# Mutations in an antibody Fv directed at diphthamide biosynthesis protein 3

The target is diphthamide biosynthesis protein 3.

Target sequence: MTVFHDEVEIEDFEYDEETETYYFPCPCGDRFAITKEDLENGEEVATCPSCSLIVKVIYDKEQFMCGEVIEAPKTSENKLELAQS

Starting Fv, numbered sequentially along each chain: VH: EVKLVESEGGLVQPGSSMKFSCTASGFTFSDAMMAWVRQVPGKGLEWVANILYNGSRIDYLDSLKSRFIISRDNAKNILYLQMSSLKSEDTATYYCARIELEQPVYYWGQGTTLTVSS VL: DIVMTQSQKFMSTSVGDRVSVTCKASQNIRYFLAWYQQKPGQSPKALIYSATNRLSGVPDRFTGSGSGTDFTLTINNVQSEDLAYFCQQLYSVPYTFGGGTKLEIK

Structure prediction before any mutation:
Amino acid sequence: MTVFHDEVEIEDFEYDEETETYYFPCPCGDRFAITKEDLENGEEVATCPSCSLIVKVIYDKEQFMCGEVIEAPKTSENKLELAQS
Amino acid sequence: EVKLVESEGGLVQPGSSMKFSCTASGFTFSDAMMAWVRQVPGKGLEWVANILYNGSRIDYLDSLKSRFIISRDNAKNILYLQMSSLKSEDTATYYCARIELEQPVYYWGQGTTLTVSS
Amino acid sequence: DIVMTQSQKFMSTSVGDRVSVTCKASQNIRYFLAWYQQKPGQSPKALIYSATNRLSGVPDRFTGSGSGTDFTLTINNVQSEDLAYFCQQLYSVPYTFGGGTKLEIK
Repeated sequence: MTVFHDEVEIEDFEYDEETETYYFPCPCGDRFAITKEDLENGEEVATCPSCSLIVKVIYDKEQFMCGEVIEAPKTSENKLELAQS
Repeated sequence: EVKLVESEGGLVQPGSSMKFSCTASGFTFSDAMMAWVRQVPGKGLEWVANILYNGSRIDYLDSLKSRFIISRDNAKNILYLQMSSLKSEDTATYYCARIELEQPVYYWGQGTTLTVSS
Repeated sequence: DIVMTQSQKFMSTSVGDRVSVTCKASQNIRYFLAWYQQKPGQSPKALIYSATNRLSGVPDRFTGSGSGTDFTLTINNVQSEDLAYFCQQLYSVPYTFGGGTKLEIK
């Protein structure tokens, strides 16, 4: 199944610290779910435990993989900006 | 054409039981989430219960949970509401409703009236 | 439970007018809102799903707008029938309704 019911920004999910899971309301009365670990692994699909609907989660993958983003090991924009100067 | 036709209502005494059925046509019943909603004179619309297309998830208005049972027969395209221990405050027009999960909105039946009175 | 408030129970208007019916949620319900029309003695008819999307066959004189807590159904070219309009939140069970707004055609 590749057809998403919706595309939802991660900021619109509600985070539950106890389960480390992000939730978003499903029209069936249950919730779409995606774990923090899934996001850290680059997953983009939140699923509903009750029905077949799925949503695409829009988020900055580099923010969830923070070690490499902090070091900025390569940036094409930085090299391009240096050449213009 | 989507059609939802509720069974005939009636006048019953407090403490009685009643079962409504809703016959569905014009859509794939087994793909649809279904609901019951009642329109209480003077109090407006009150959501009663819903049931997922495969019956695996059911939600009730908490105050009705102990007395009302929603169910469905996907082979016959029929939605049911079993009501027990009826009270005067259950007097209302009861609507069968279809919900399509991709476009969440209710498509309403014709309505059927229950009167609970001595 | 999420309370849906339609603060104007009655609105006086004339055929051809533009009218705005409002609905307010007691908490953020994002876009999970539906609008219905009900004629006297009839069951509700769906107009709008997900706050802004007209259903097939609904005239474009009906426009839904808003998100979060404040929602509006705008009706252009009001017709000559006495009609009521209701909102419903579909964010979380119980899926509660507004008290309704009845247009009074003068």

All structures and binding changes described here are computational predictions, not laboratory measurements.

## VH L52Q/VL R30Y

With VH L52Q/VL R30Y, predicted binding comes out far weaker than for the starting design, which is retained. Before the mutations, VH Leu52 lies against target Ser50 and Cys51, while VL Arg30 hydrogen-bonds to the backbone of target Asp12 and rests on Asp12 and Phe24. The variant cannot be placed reliably on the target, so its contacts are unknown. A more polar side chain at VH 52 or the loss of positive charge beside an aspartate could each be responsible.

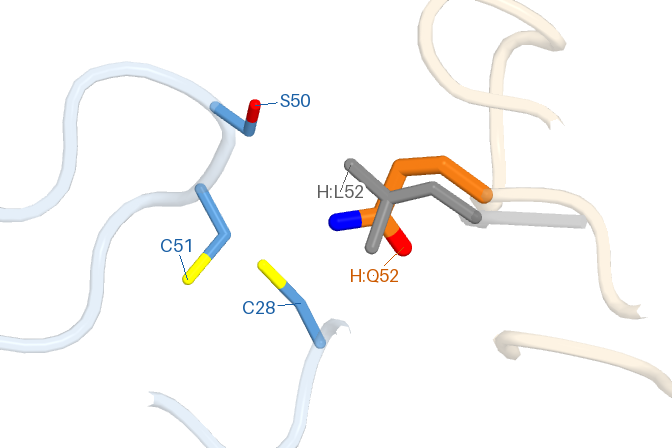
VH L52Q laid onto the earlier pose near target Cys28, Ser50 and Cys51, with the old side chain gray, the new one orange and target residues blue. In every panel, a dashed line is a polar contact in that particular model; some don't hold up in repeat predictions, and the text doesn't count them.

## VH D59N/E102L

Introducing VH D59N/E102L gives roughly steady predicted binding, and neither mutation is kept. VH 59 only grazes the target near Gly29 as either Asp or Asn. VH Glu102 hydrogen-bonds to target His5, whereas the leucine makes nonpolar contact with Pro27 and Leu53.

The pose shifts as well. VH Leu52 moves from target Ser50 and Cys51 to Cys28, VH Tyr53 leaves Cys51, and VH Leu101 reaches Leu53. VH Arg57 comes close to the like charge of target Arg31. These gains and losses appear to cancel.

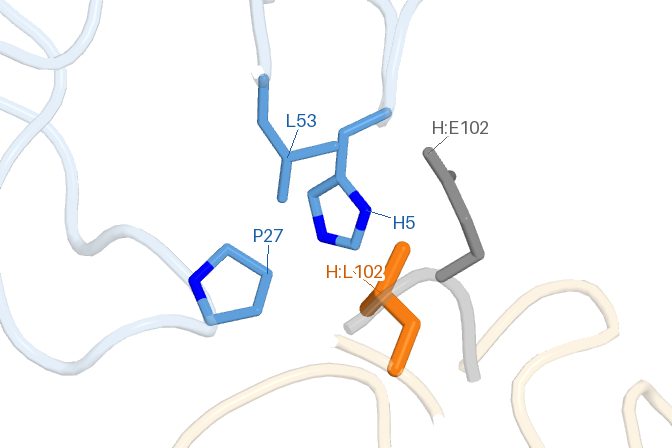
VH E102L with target His5, Pro27 and Leu53.

## VL Y91K

In short, the prediction for VL Y91K is much worse, and the starting design stays. VL Tyr91 sits against target Pro25, a favorable pairing of an aromatic face with a proline ring. The lysine variant yields no dependable pose. A flexible, charged side chain is probably a poor substitute for that flat surface.

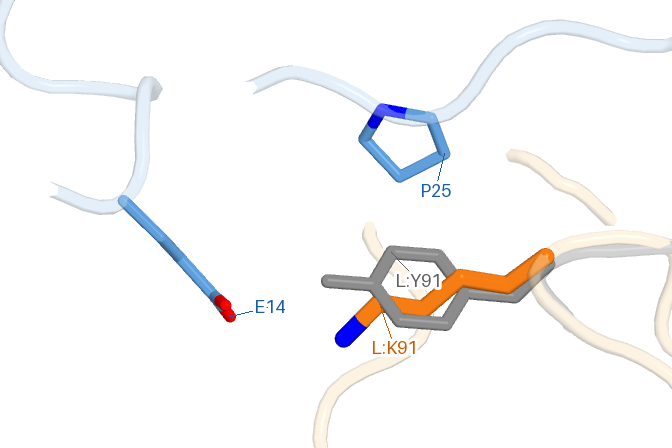
VL Y91K laid onto the earlier pose near target Glu14 and Pro25.

## VH E102P/Y106F

When VH E102P/Y106F is introduced, predicted binding improves, and this variant becomes the best design so far. In place of the glutamate's hydrogen bond to target His5, VH Pro102 bonds to His5 through its backbone and lies against Val3. VH 106 makes no consistent target contact as Tyr or Phe.

In the shifted pose, VH Met33 gains target Pro27, VH Arg57 gains Cys28, and VH Leu101 trades Cys28 for Leu53. VL Tyr95 loses its hydrogen bond to the target Gly29 backbone. Proline restricts backbone motion and may shape CDR-H3 to fit the target's N-terminal loop, although this variant does not separate the two mutations.

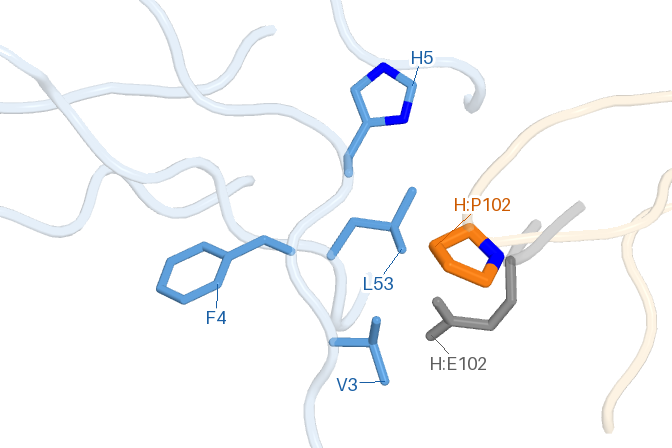
VH E102P with target Val3, Phe4, His5 and Leu53, the old binder laid onto the new pose.

## VH Y53K/VL S92N

The VH Y53K/VL S92N variant loses predicted affinity relative to the best design so far and is set aside. VH Tyr53 covers target Cys51, but the lysine finds no stable partner. VL Asn92 sits more fully against target Pro25 than the serine does, and contacts appear between VH Leu52 and target Cys28 and between VH Pro102 and target His5. Losing the ring over Cys51 may outweigh these additions, but a cost from the asparagine cannot be excluded.

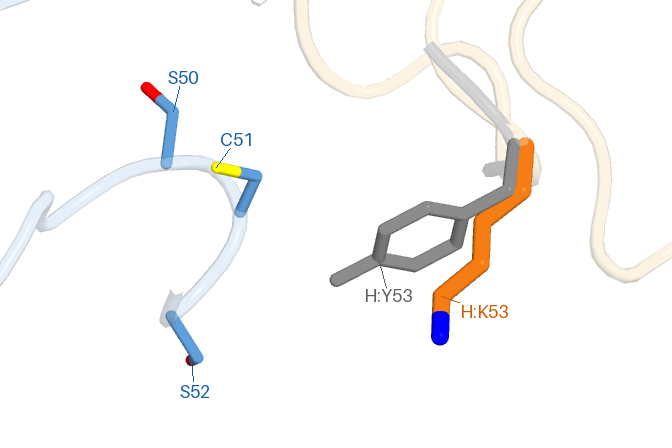
VH Y53K with target Ser50, Cys51 and Ser52.

## VL R30Q

With VL R30Q, modelled binding is weaker than for the best design so far, so the arginine stays. In the current pose, VL Arg30 forms salt bridges with target Asp6 and Asp12, hydrogen-bonds to the Glu7 backbone and rests on Phe24. Glutamine still reaches Asp12 and Phe24 but makes none of the polar interactions, and VH Pro102 loses target Val3. This acidic patch seems to need a positive charge as well as a long side chain.

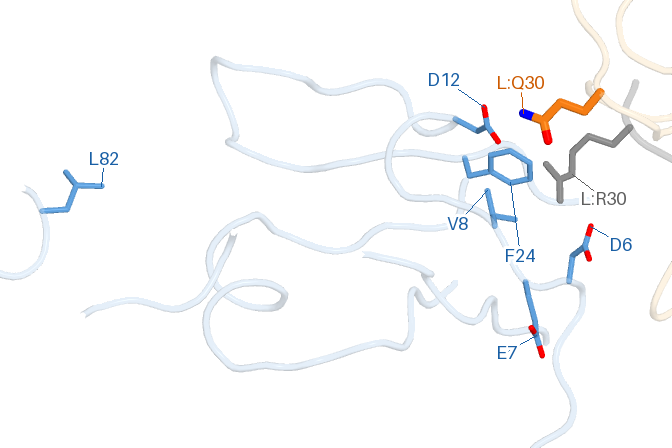
VL R30Q with target Asp6, Glu7, Asp12 and Phe24.

## VL Q27I/F32H

Introducing VL Q27I/F32H gives tighter predicted binding, and both mutations are carried forward. VL 27 has no lasting contact with the target before or after. VL His32 keeps the phenylalanine's packing against target His5 and Asp6 and adds a hydrogen bond to Asp6. VH Gln103 also gains a hydrogen bond to the target Phe4 backbone. A ring that can donate a hydrogen bond suits a neighboring carboxylate, making histidine the likelier contributor, though it is not tested alone.

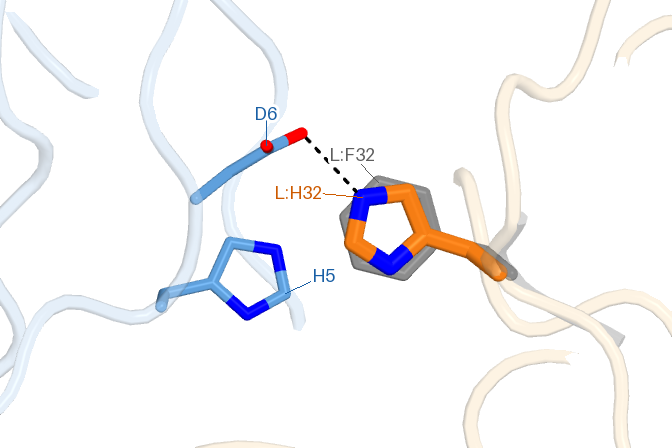
VL F32H with target His5 and Asp6.

## VH P102D

The computed verdict on VH P102D is worse, and it is not adopted. VH Pro102 lies against target Val3 and His5 and bonds to His5 through its backbone, while aspartate only brushes His5 and Leu53. The neighboring VH Gln103 loses its hydrogen bonds to the backbone of target Phe4 and His5. Target Cys28 gains contact with VH Leu101 but loses VH Arg57. The spread of these changes suggests that proline positions the loop around it.

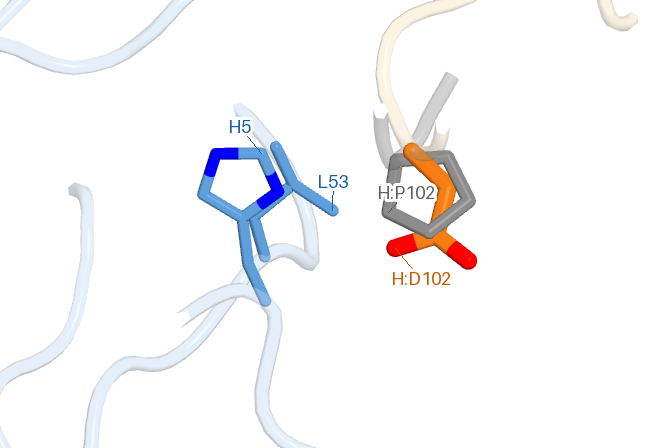
VH P102D with target His5 and Leu53, the old binder laid onto the new pose.

## VH P102T

When VH P102T is introduced, predicted binding is greatly weakened, and the proline is retained. Threonine gives up the contacts with target Val3 and His5 and makes only marginal contact with Leu53. Again VH Gln103 loses its bonds to the target backbone and VH Arg57 leaves target Cys28. Since threonine is neutral, the aspartate's charge is unlikely to be the whole explanation at this position.

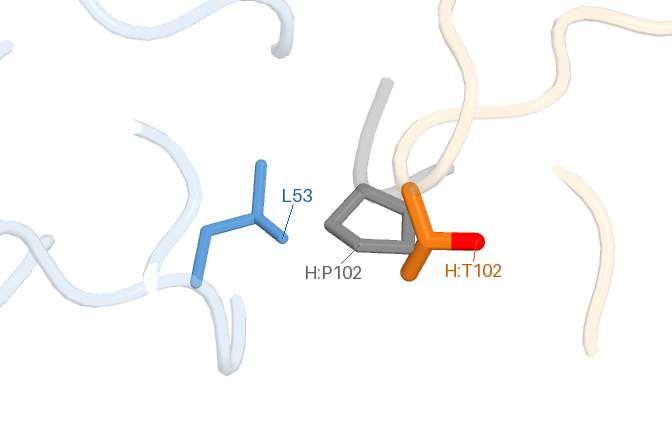
VH P102T with target Leu53, the old binder laid onto the new pose.

## VH Q103H/P104V

The VH Q103H/P104V variant loses much of its predicted affinity and is dropped. In the best design so far, VH Gln103 hydrogen-bonds to the backbone of target Phe4 and His5, and VH Pro104 lies against His5 and Pro27. No reliable pose emerges for the variant. Histidine may not reproduce the reach of the glutamine amide, and valine may loosen the loop, but their effects cannot be told apart.

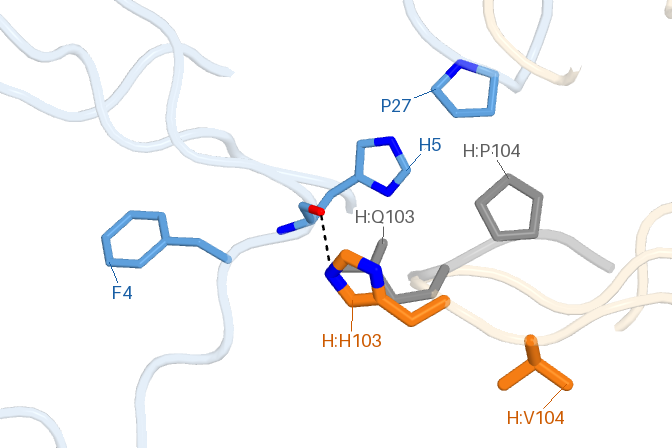
VH Q103H/P104V with target Phe4, His5 and Pro27.

## VL Y31R

With VL Y31R, predicted binding comes out about equal to the best design so far, which keeps its tyrosine. VL Tyr31 rests on target Asp6 and hydrogen-bonds to it, whereas arginine makes only glancing contact and forms no salt bridge. The contacts do not explain why this costs so little. One possibility is that VL Arg30 and VL His32 already satisfy Asp6.

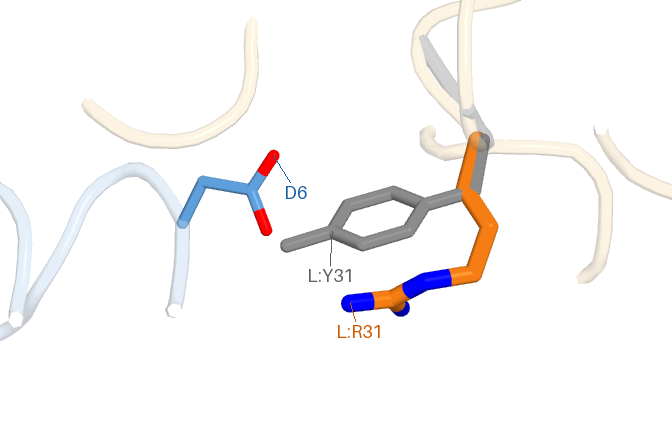
VL Y31R with target Asp6, the old binder laid onto the new pose.

## VH M33F/VL Y95R

Introducing VH M33F/VL Y95R gives much looser predicted binding, and neither mutation is kept. VH Met33 contacts target Pro27 and Cys28, while phenylalanine retains only Cys28. VL Tyr95 lies on target Pro27 and hydrogen-bonds to its backbone, but arginine makes no consistent contact. VH Gln103 also loses its bond to the target His5 backbone, and VL Val93 leaves target Gly29. A rigid ring or an added charge may fit poorly beside this uncharged loop, and either mutation could dominate.

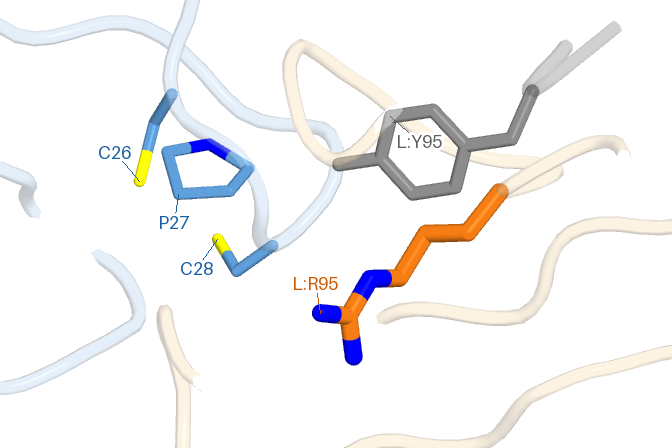
VL Y95R with target Cys26, Pro27 and Cys28.

## VH P102I

In brief, VH P102I is predicted to be far worse, so the proline remains. Isoleucine loses the contacts with target Val3 and His5 and establishes no stable replacements. The VH Gln103 hydrogen bonds and the contact between VH Arg57 and target Cys28 disappear, as with Asp and Thr. Hydrophobicity alone therefore seems insufficient, consistent with leucine's lack of benefit in the starting design. The proline's backbone geometry is the more plausible advantage.

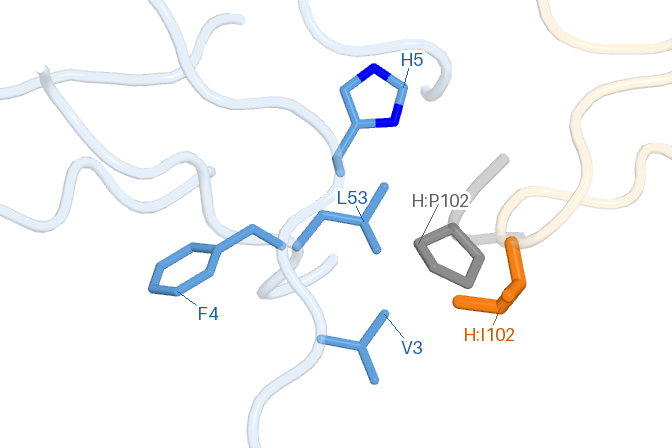
VH P102I with target Val3, Phe4, His5 and Leu53.

## VL R30S

When VL R30S is introduced, computed binding is weakened, and the arginine is again retained. Serine only skims target Asp6, giving up the salt bridges to Asp6 and Asp12, the bond to the Glu7 backbone and the packing on Phe24. VH Tyr53 also loses target Cys51. Glutamine and serine differ in length but both lack charge, which supports an electrostatic role for VL Arg30.

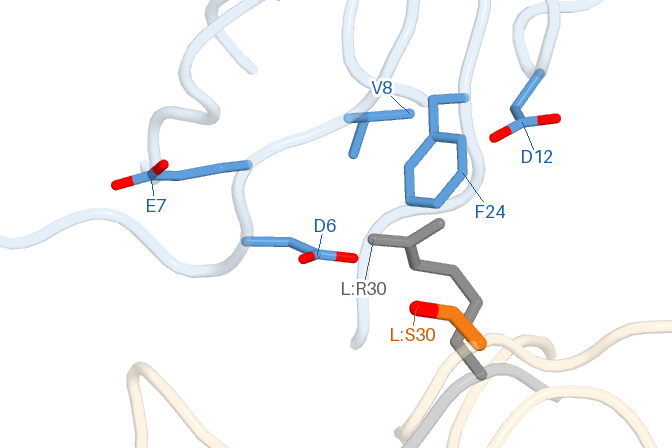
VL R30S with target Asp6, Glu7, Asp12 and Phe24.

## VH Y53T/R57M

The VH Y53T/R57M variant loses predicted affinity and is not carried forward. Threonine at VH 53 does not maintain the tyrosine's contact with target Cys51. VH Met57 lies along target Cys28, Gly29, Asp30 and Ser50, as the arginine does, but lacks its salt bridge to Asp30 and hydrogen bond to the Gly29 backbone. The lost ring, the lost polar interactions or both could account for the decline.

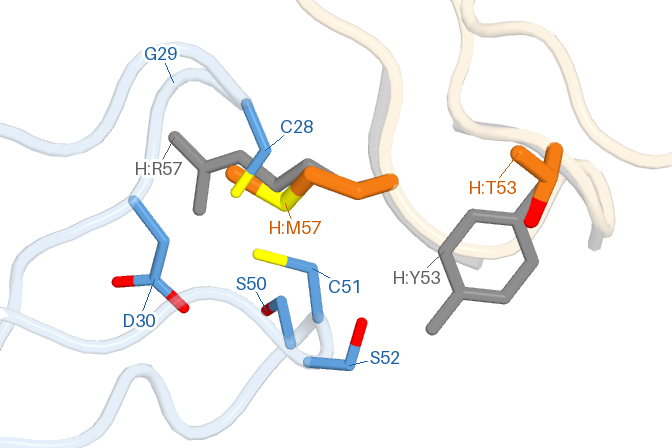
VH Y53T/R57M with target Cys28, Gly29, Asp30, Ser50 and Cys51.

## VL V93I

With VL V93I, modelled binding is about equal to the best design so far, and the valine stays. Both branched side chains rest on target Gly29, and the variant loses the contact between VH Arg57 and target Cys28. The additional carbon appears to find no new surface to cover.

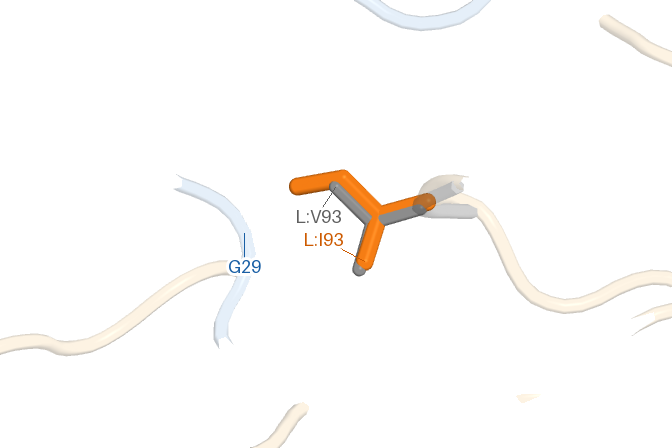
VL V93I with target Gly29, the old binder laid onto the new pose.

## VL Y95L

Introducing VL Y95L gives tighter predicted binding, and the mutation is kept. Leucine makes only slight contact with target Pro27, giving up the tyrosine's packing and its hydrogen bond to the Pro27 backbone. VH Leu101 also leaves Pro27, while VH Tyr53 gains a hydrogen bond to the target Cys51 backbone. The local contacts do not explain the improvement. A smaller, uncharged side chain may let the rest of the interface settle more favorably.

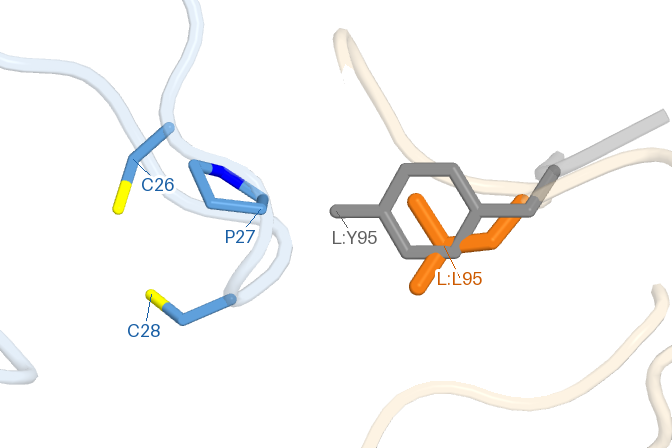
VL Y95L with target Cys26, Pro27 and Cys28.

## Final design

The best design overall carries VH E102P/Y106F and VL Q27I/F32H/Y95L. It has a confidently modelled interface and is predicted to bind far better than the starting Fv.

Final sequence: VH: EVKLVESEGGLVQPGSSMKFSCTASGFTFSDAMMAWVRQVPGKGLEWVANILYNGSRIDYLDSLKSRFIISRDNAKNILYLQMSSLKSEDTATYYCARIELPQPVFYWGQGTTLTVSS VL: DIVMTQSQKFMSTSVGDRVSVTCKASINIRYHLAWYQQKPGQSPKALIYSATNRLSGVPDRFTGSGSGTDFTLTINNVQSEDLAYFCQQLYSVPLTFGGGTKLEIK

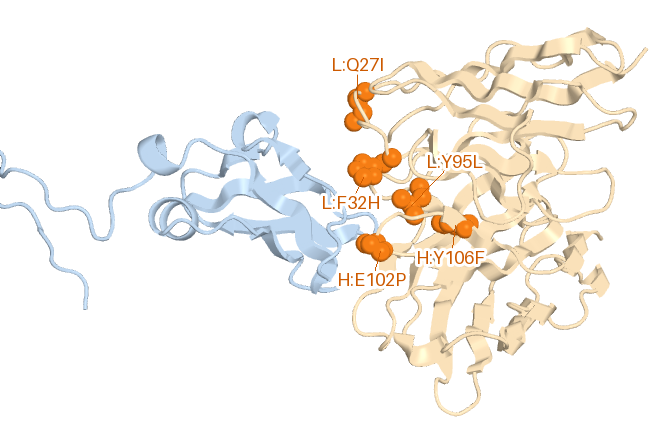
The final complex, with the target pale blue, the binder pale orange and side chains that differ from the start as orange spheres.

## What the target wants from a binder

At the target's N-terminal loop, from Val3 to His5, the predictions favor a constrained CDR-H3. VH Pro102 has the clearest support, with VH Gln103 bonding to the target backbone and VH Pro104 packing alongside. At the acidic patch around target Asp6 and Asp12, they favor the long, positive VL Arg30 and probably a hydrogen-bonding ring at VL 32.

Around target Phe24 to Pro27, the predictions favor aromatic VL Tyr91 and prefer leucine to tyrosine at VL 95. Across target Cys28 to Asp30, Ser50 and Cys51, they favor retaining VH Met33, Leu52, Tyr53 and Arg57, although that evidence comes only from paired mutations.

The changes to avoid, on these predictions, are Asp, Thr or Ile at VH 102, neutral residues at VL 30 and lysine at VL 91. Charged side chains at VH 53 and VL 95 are also suspect. Arginine at VL 31 and isoleucine at VL 93 are tolerated but bring no predicted gain.